Interviewer: The target is a phage tail assembly chaperone-like domain-containing protein from Sphaerotilaceae, possibly just one domain: MNKTWLFYDAVSGVFRPGSMSLPDEQTVADNTPPGHVATDMDADPWTQRMDVATGLLVPYQRPAVLQVLDAPTARAKRDELLAACDWVVTRAYERGQPVPADWATYRQALRDWPSQPGWPDAPLPSPPPAP

The starting antibody Fv, numbered sequentially along each chain, is: VH: EVQLVQSGAEVKKPGASVKVSCKASGYTFTFHHIYWVRQAPGQGLEWIGEIFPLLNIKNFNEKFKSRATLTVDTSTSTAYLELSSLRSEDTAVYYCARLFGSSYWGQGTLVTVSS VL: DIQMTQSPSSLSASVGDRVTITCKASQNINNYLAWFQQKPGKAPKGLIRSASRLESGVPSRFSGSGSGTDFTLTISSLQPEDFATYYCQQGYSLPLTFGQGTKVEIK

In silico complex, binder last:
Amino acid sequence: MNKTWLFYDAVSGVFRPGSMSLPDEQTVADNTPPGHVATDMDADPWTQRMDVATGLLVPYQRPAVLQVLDAPTARAKRDELLAACDWVVTRAYERGQPVPADWATYRQALRDWPSQPGWPDAPLPSPPPAP
Amino acid sequence: EVQLVQSGAEVKKPGASVKVSCKASGYTFTFHHIYWVRQAPGQGLEWIGEIFPLLNIKNFNEKFKSRATLTVDTSTSTAYLELSSLRSEDTAVYYCARLFGSSYWGQGTLVTVSS
Amino acid sequence: DIQMTQSPSSLSASVGDRVTITCKASQNINNYLAWFQQKPGKAPKGLIRSASRLESGVPSRFSGSGSGTDFTLTISSLQPEDFATYYCQQGYSLPLTFGQGTKVEIK
Repeated sequence: MNKTWLFYDAVSGVFRPGSMSLPDEQTVADNTPPGHVATDMDADPWTQRMDVATGLLVPYQRPAVLQVLDAPTARAKRDELLAACDWVVTRAYERGQPVPADWATYRQALRDWPSQPGWPDAPLPSPPPAP
Repeated sequence: EVQLVQSGAEVKKPGASVKVSCKASGYTFTFHHIYWVRQAPGQGLEWIGEIFPLLNIKNFNEKFKSRATLTVDTSTSTAYLELSSLRSEDTAVYYCARLFGSSYWGQGTLVTVSS
Repeated sequence: DIQMTQSPSSLSASVGDRVTITCKASQNINNYLAWFQQKPGKAPKGLIRSASRLESGVPSRFSGSGSGTDFTLTISSLQPEDFATYYCQQGYSLPLTFGQGTKVEIK
């Protein structure tokens, strides 16, 4: 009978997004990503991590970049974030001012995000504080 | 099929030590903690400690920490509990277990401590 | 340490009865609660994990509910093979702790 398996990083205890339905423990071993450990605990990979020191589940707030599952989803999120801050560019233009440097840097980091090593798992750029 | 098979019953005198083995099969031994739990005659279940074979990380119930040793041999997929300075109140059935996901228990090892 | 208190300590019931066992934690343990069945001379057997999730192969007459501090194991129609002692166990923090057990006897 198939069971649902999750995989966490052996050092950090952070779960990969997603799960596998697998028929036996040998198949689990064959499908475990390098550097990861499999568990059939009832964990929520988005809000929990494994505390490797205790073997217990603990709360975990995933960074935004770790909330994306694949490249198309990550690209769509990047485009959404760019659109959400287009007003900064429009406001600067209407006031005859340059785009604030911190916002210009953030927007460029978003454009460059798909080029980062390990993308789409690379850290998502953080916005500057709202003006 | 996941199995945990323990060593046989032991009779010990006070002050001696006992080493109970737990041989695991049917799963990747290093992926799962082995928990040790005991049950004195007519009593409930008491957690002794746990070991994570992959990283050799151990945790103990403070009650046993000074007398209990947890080890693994990954080449034989076997976990060991050693309890030293035995007393009559250590008479119990000792279990190894895999918990929290699907649970699996060894058959238990009776350790009798009598003078 | 988290104390787990079960009620009742023992009960007797007839085949077909609905049986309810409770387990109270001394602090919030979310849903990190398991139930085990133990028959005389045998190792414990897992029934329920995560407060309400049946383990594979466990009959559907067993169910679990609760979260936080108050948990319930229910046997909807007691069978002769359900004669056993039942234990709850918290998996929220170390040290892991068990309830004292509830012995169920068949009339």

Where does it sit?

Designer: Across target strands, loops and a helix. VH meets the target's charged Lys3, Glu25 and Asp40, a patch around Val37, and the Val52 loop. VL reaches target Asp42 and Leu56. All structures and outcomes here come from computation, with no experimental test.

Interviewer: What happens with VH isoleucine 57 to phenylalanine plus VH glycine 101 to leucine?

Designer: Predicted affinity falls sharply. Ile57 in CDR-H2 rests against target Val52 and Ala53, while Gly101 in CDR-H3 grazes target Asp40 and Met41. Either larger replacement might crowd the interface, but the design cannot be placed reliably. The start remains the running best.

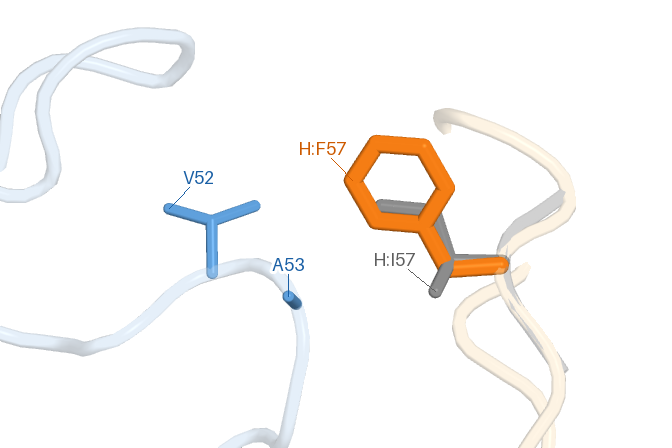
VH isoleucine 57 to phenylalanine, overlaid on the earlier pose, with the old side chain gray, the new orange, and target Val52 and Ala53 blue. Throughout, dashed lines are the polar contacts of just the one model drawn; the description keeps to bonds found in a majority of the models.

Interviewer: And VH serine 102 to aspartate with VL arginine 49 to proline?

Designer: Predicted affinity rises, and both mutations carry forward. In CDR-H3, Ser102 hydrogen-bonds to target Lys3 and Asp40. Aspartate forms a salt bridge with Lys3 and keeps the backbone bond to Asp40, despite their like charges. The VL framework proline gives up arginine's salt bridge to target Asp42. Their separate effects are unknown.

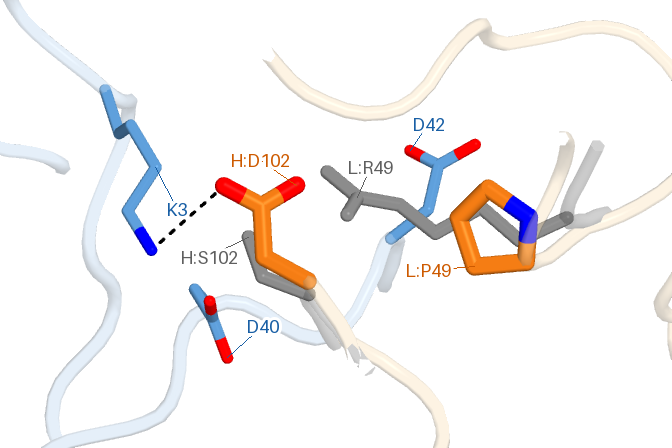
VH serine 102 to aspartate and VL arginine 49 to proline, with target Lys3, Asp40 and Asp42.

Interviewer: What about VH phenylalanine 100 to histidine and VL glycine 91 to leucine?

Designer: That design ranks worse than the running best. VH position 100, in CDR-H3, still touches target Met41, and VL position 91, in CDR-L3, still only brushes target Leu56. Polar histidine may suit methionine less, though the contacts don't settle it.

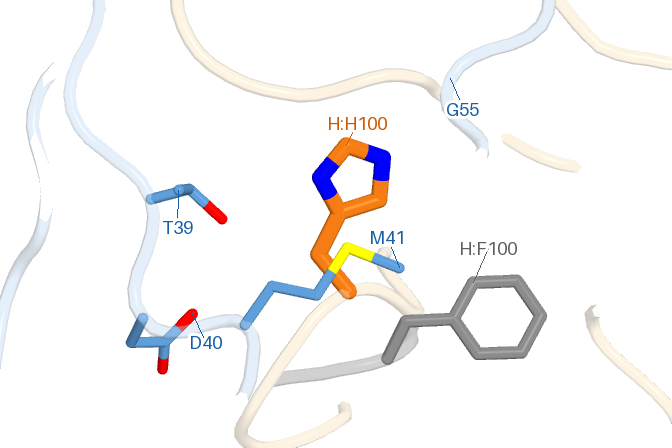
VH phenylalanine 100 to histidine, near target Asp40 and Met41.

Interviewer: VH phenylalanine 31 to aspartate?

Designer: It is predicted to diminish binding greatly. The CDR-H1 ring lies against target Thr32, Val37 and Ala38, and with aspartate no dependable arrangement emerges. This largely nonpolar patch probably accommodates a charge poorly.

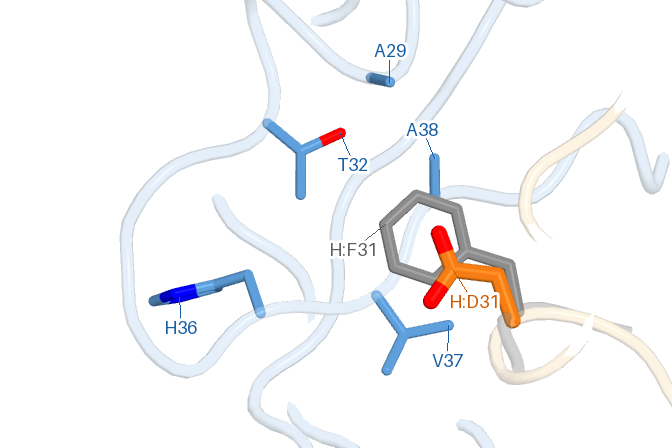
VH phenylalanine 31 to aspartate, overlaid on the earlier pose beside target Thr32, Val37 and Ala38.

Interviewer: How does VH arginine 98 to valine fare?

Designer: Predicted affinity decreases steeply. Arg98 in CDR-H3 makes salt bridges to target Glu25 and Asp40. Short, neutral valine can supply neither, and the antibody's placement becomes uncertain.

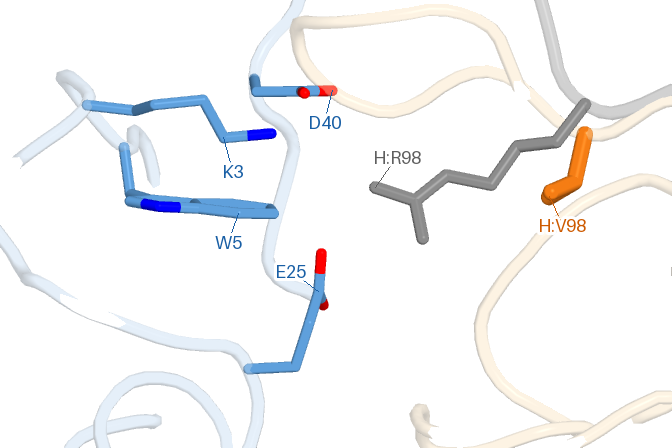
VH arginine 98 to valine, overlaid on the earlier pose beside target Glu25 and Asp40.

Interviewer: And VH phenylalanine 100 to tyrosine?

Designer: It ranks far worse. Both rings contact target Met41, so the contacts leave this unexplained. The added hydroxyl may be costly to bury.

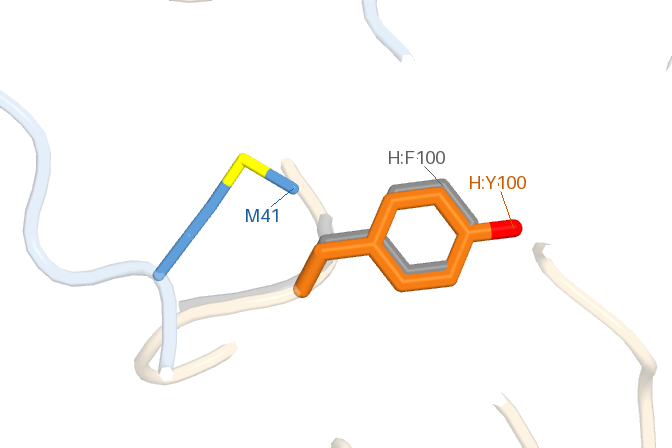
VH phenylalanine 100 to tyrosine, beside target Met41.

Interviewer: What does VH aspartate 102 to asparagine do?

Designer: Predicted affinity falls. Asparagine still touches target Lys3 and keeps the backbone bond to target Asp40, but the salt bridge disappears. Although VH Tyr104 regains a hydrogen bond to Lys3, the negative charge seems to matter more.

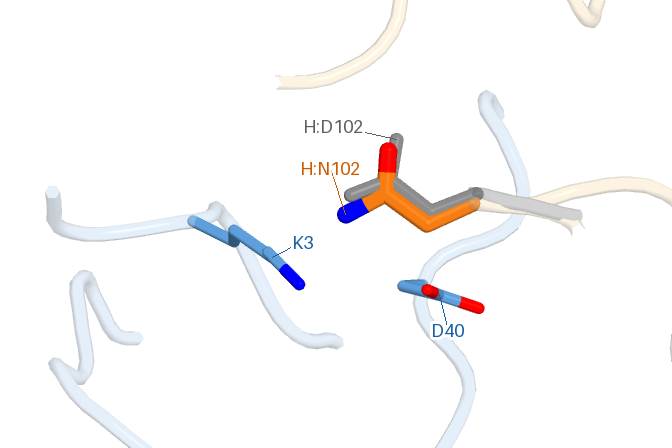
VH aspartate 102 to asparagine, with target Lys3 and Asp40.

Interviewer: VH phenylalanine 31 to histidine?

Designer: Predicted affinity decreases greatly. Phenylalanine's fit against target Thr32, Val37 and Ala38 gives way to an unreliable model. A ring alone appears insufficient when it is smaller and more polar.

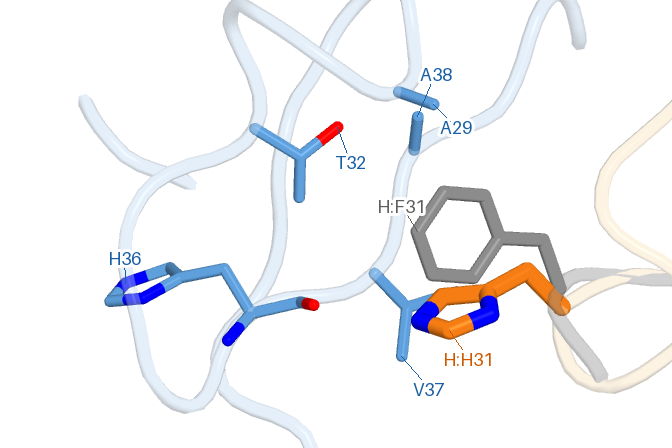
VH phenylalanine 31 to histidine, overlaid on the earlier pose beside target Thr32, Val37 and Ala38.

Interviewer: What about VH glycine 26 to arginine with VH arginine 98 to histidine?

Designer: The pair ranks far worse. Gly26 in CDR-H1 only skims target Glu25, whereas Arg98 pairs with it, and the new contacts cannot be trusted. Histidine is shorter and mostly neutral, but either mutation could be responsible.

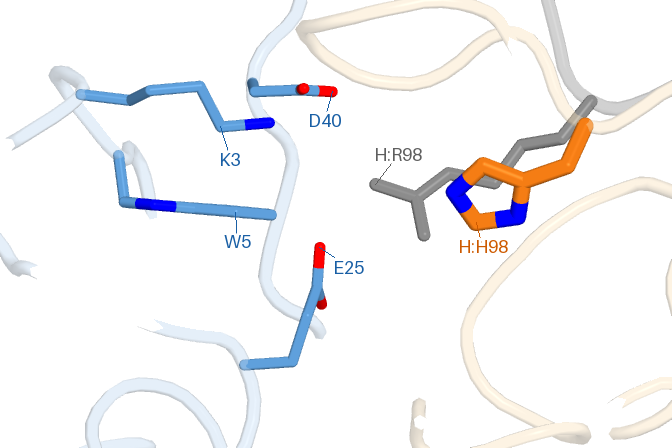
VH arginine 98 to histidine, overlaid on the earlier pose beside target Glu25 and Asp40.

Interviewer: And VH phenylalanine 100 to leucine with VL tyrosine 32 to arginine?

Designer: Together they are predicted to boost binding, making a new running best. Leucine preserves the nonpolar contact with target Met41. In CDR-L1, tyrosine's hydrogen bond to target Gln48 and packing against Leu57 give way to arginine's faint contacts with target Met41, Asp42 and Leu57. Positive charge near Asp42 may help, but neither mutation is isolated.

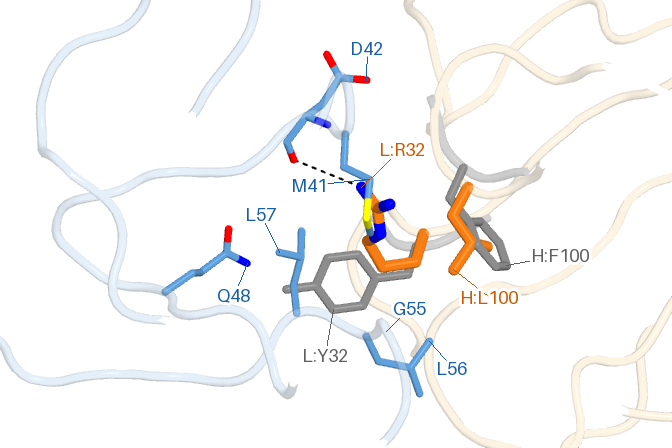
VH phenylalanine 100 to leucine and VL tyrosine 32 to arginine, with target Met41, Asp42, Gln48 and Leu57.

Interviewer: VH arginine 98 to tyrosine plus VL arginine 32 to leucine?

Designer: Predicted affinity falls a long way. Tyr98 loses the bridge to target Glu25 and finds no lasting partner, while Leu32 merely grazes target Leu57. VH Val2, Phe31 and His32 also lose contacts, suggesting a wider loosening.

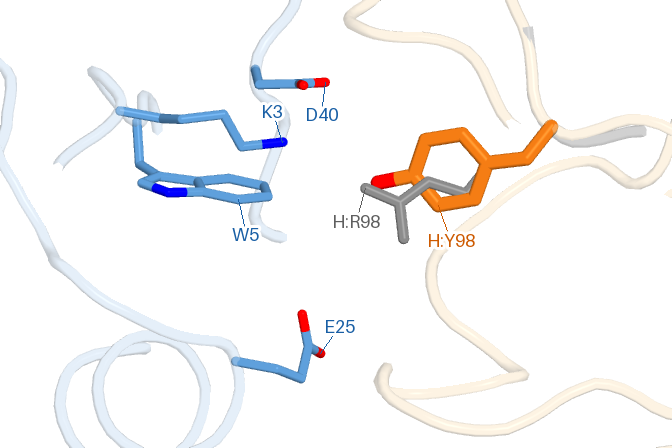
VH arginine 98 to tyrosine, with target Lys3, Trp5, Glu25 and Asp40.

Interviewer: How about VH phenylalanine 31 to leucine?

Designer: This design ranks much worse. Leucine leaves target Thr32, Val37 and Ala38 and only brushes target Asp51 and Ala53. The patch apparently needs phenylalanine's size and shape as well as its nonpolar character.

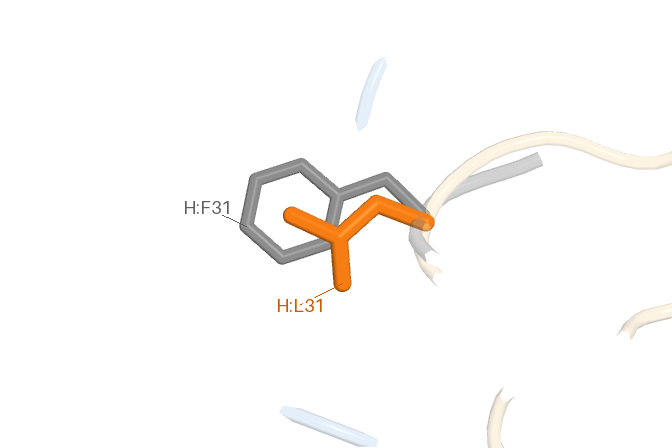
VH phenylalanine 31 to leucine, with the old binder overlaid on the new pose and no target residue near enough to draw.

Interviewer: And VH leucine 100 to phenylalanine with VL arginine 32 to asparagine?

Designer: A large decrease in predicted affinity follows. Phenylalanine keeps the contact with target Met41, but Asn32 loses even arginine's faint contacts. Target Asp42 also loses its packing with VL Ser50 and salt bridge with VL Arg53, which may contribute.

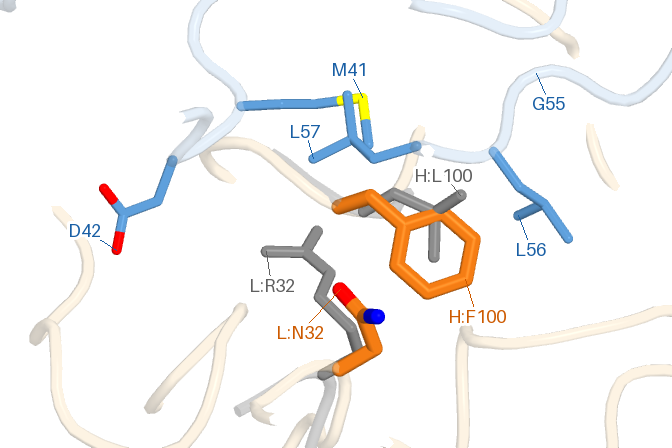
VH leucine 100 to phenylalanine and VL arginine 32 to asparagine, with target Met41, Asp42 and Leu57.

Interviewer: VH aspartate 102 to leucine?

Designer: It is predicted to diminish binding substantially. Leucine leans on target Lys3 and Asp40 without the salt bridge or backbone hydrogen bond. That fits a charged spot that favors a polar, preferably acidic, partner.

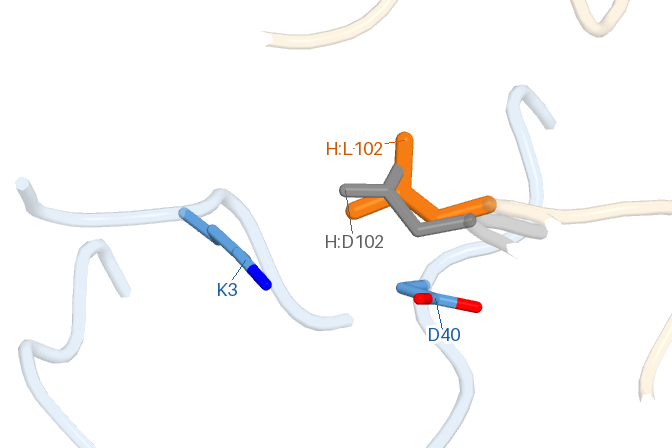
VH aspartate 102 to leucine, with target Lys3 and Asp40.

Interviewer: What happens with VH histidine 33 to arginine?

Designer: Predicted affinity increases, and this becomes the running best. In CDR-H1, histidine rests against target Thr54. Arginine instead lies against target Gly55 and hydrogen-bonds to the backbone of target Val52, probably thanks to its longer reach. VH Ile57 also regains contact with Val52.

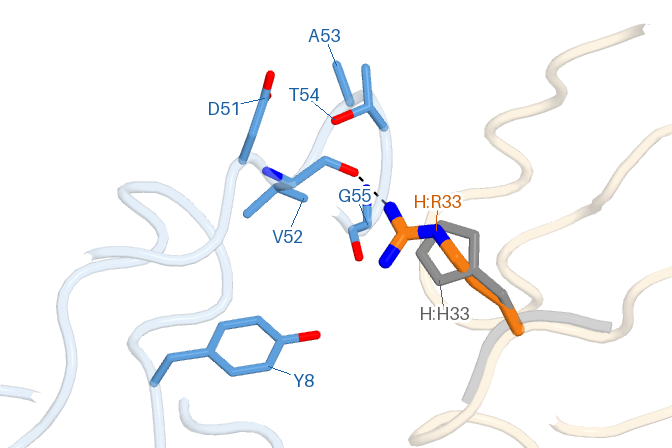
VH histidine 33 to arginine, with target Val52, Thr54 and Gly55.

Interviewer: And VH arginine 33 to isoleucine?

Designer: Predicted affinity falls steeply. Isoleucine's branched, nonpolar side chain cannot donate the hydrogen bond to target Val52, and the model finds no convincing placement.

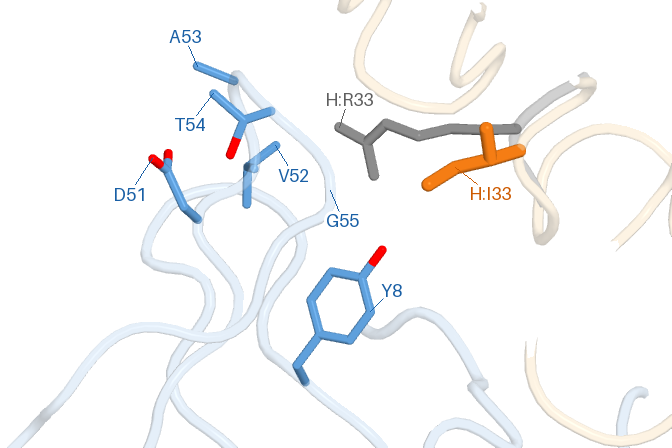
VH arginine 33 to isoleucine, overlaid on the earlier pose beside target Val52 and Gly55.

Interviewer: What about VL leucine 94 to aspartate?

Designer: It ranks worse. The CDR-L3 leucine nestles against target Thr54 and Leu56, which aspartate hardly reaches. Lost nonpolar packing is the likely cost.

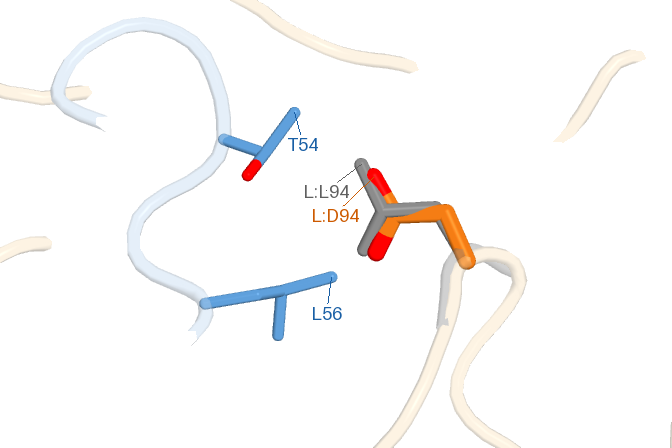
VL leucine 94 to aspartate, with target Thr54 and Leu56.

Interviewer: Which design is best overall?

Designer: The one carrying VH Arg33, Leu100 and Asp102 with VL Arg32 and Pro49. It ranks far better than the start, and its interface is confidently modelled. Its sequence is: VH: EVQLVQSGAEVKKPGASVKVSCKASGYTFTFHRIYWVRQAPGQGLEWIGEIFPLLNIKNFNEKFKSRATLTVDTSTSTAYLELSSLRSEDTAVYYCARLLGDSYWGQGTLVTVSS VL: DIQMTQSPSSLSASVGDRVTITCKASQNINNRLAWFQQKPGKAPKGLIPSASRLESGVPSRFSGSGSGTDFTLTISSLQPEDFATYYCQQGYSLPLTFGQGTKVEIK

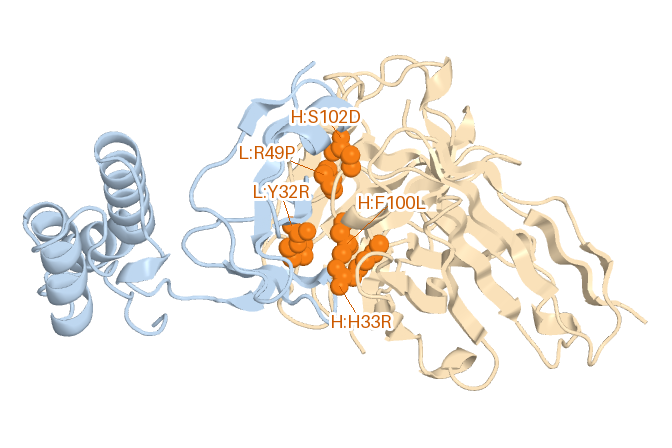
The whole complex, with the target pale blue, the binder pale orange and the mutated side chains as orange spheres.

Interviewer: So what does this target want from a binder?

Designer: In VH, the predictions favor phenylalanine at 31 on the target's Val37 patch, arginine at 33 reaching the target's Val52 backbone, arginine at 98 for target Glu25, and aspartate at 102 for target Lys3. Nonpolar side chains suit VH 100 against target Met41 and VL 94 against target Leu56.

In the best model, VL Arg32, Ser50 and Arg53 all engage target Asp42, with Arg32 bonding to its backbone. Still, VL Arg32, VL Pro49 and VH Leu100 enter only in paired mutations, so their individual value is uncertain.

The predictions argue against replacing VH Phe31, removing the charges at VH 33, 98 or 102, placing polar groups at VH 100 or VL 94, and enlarging VH 57 and 101 together.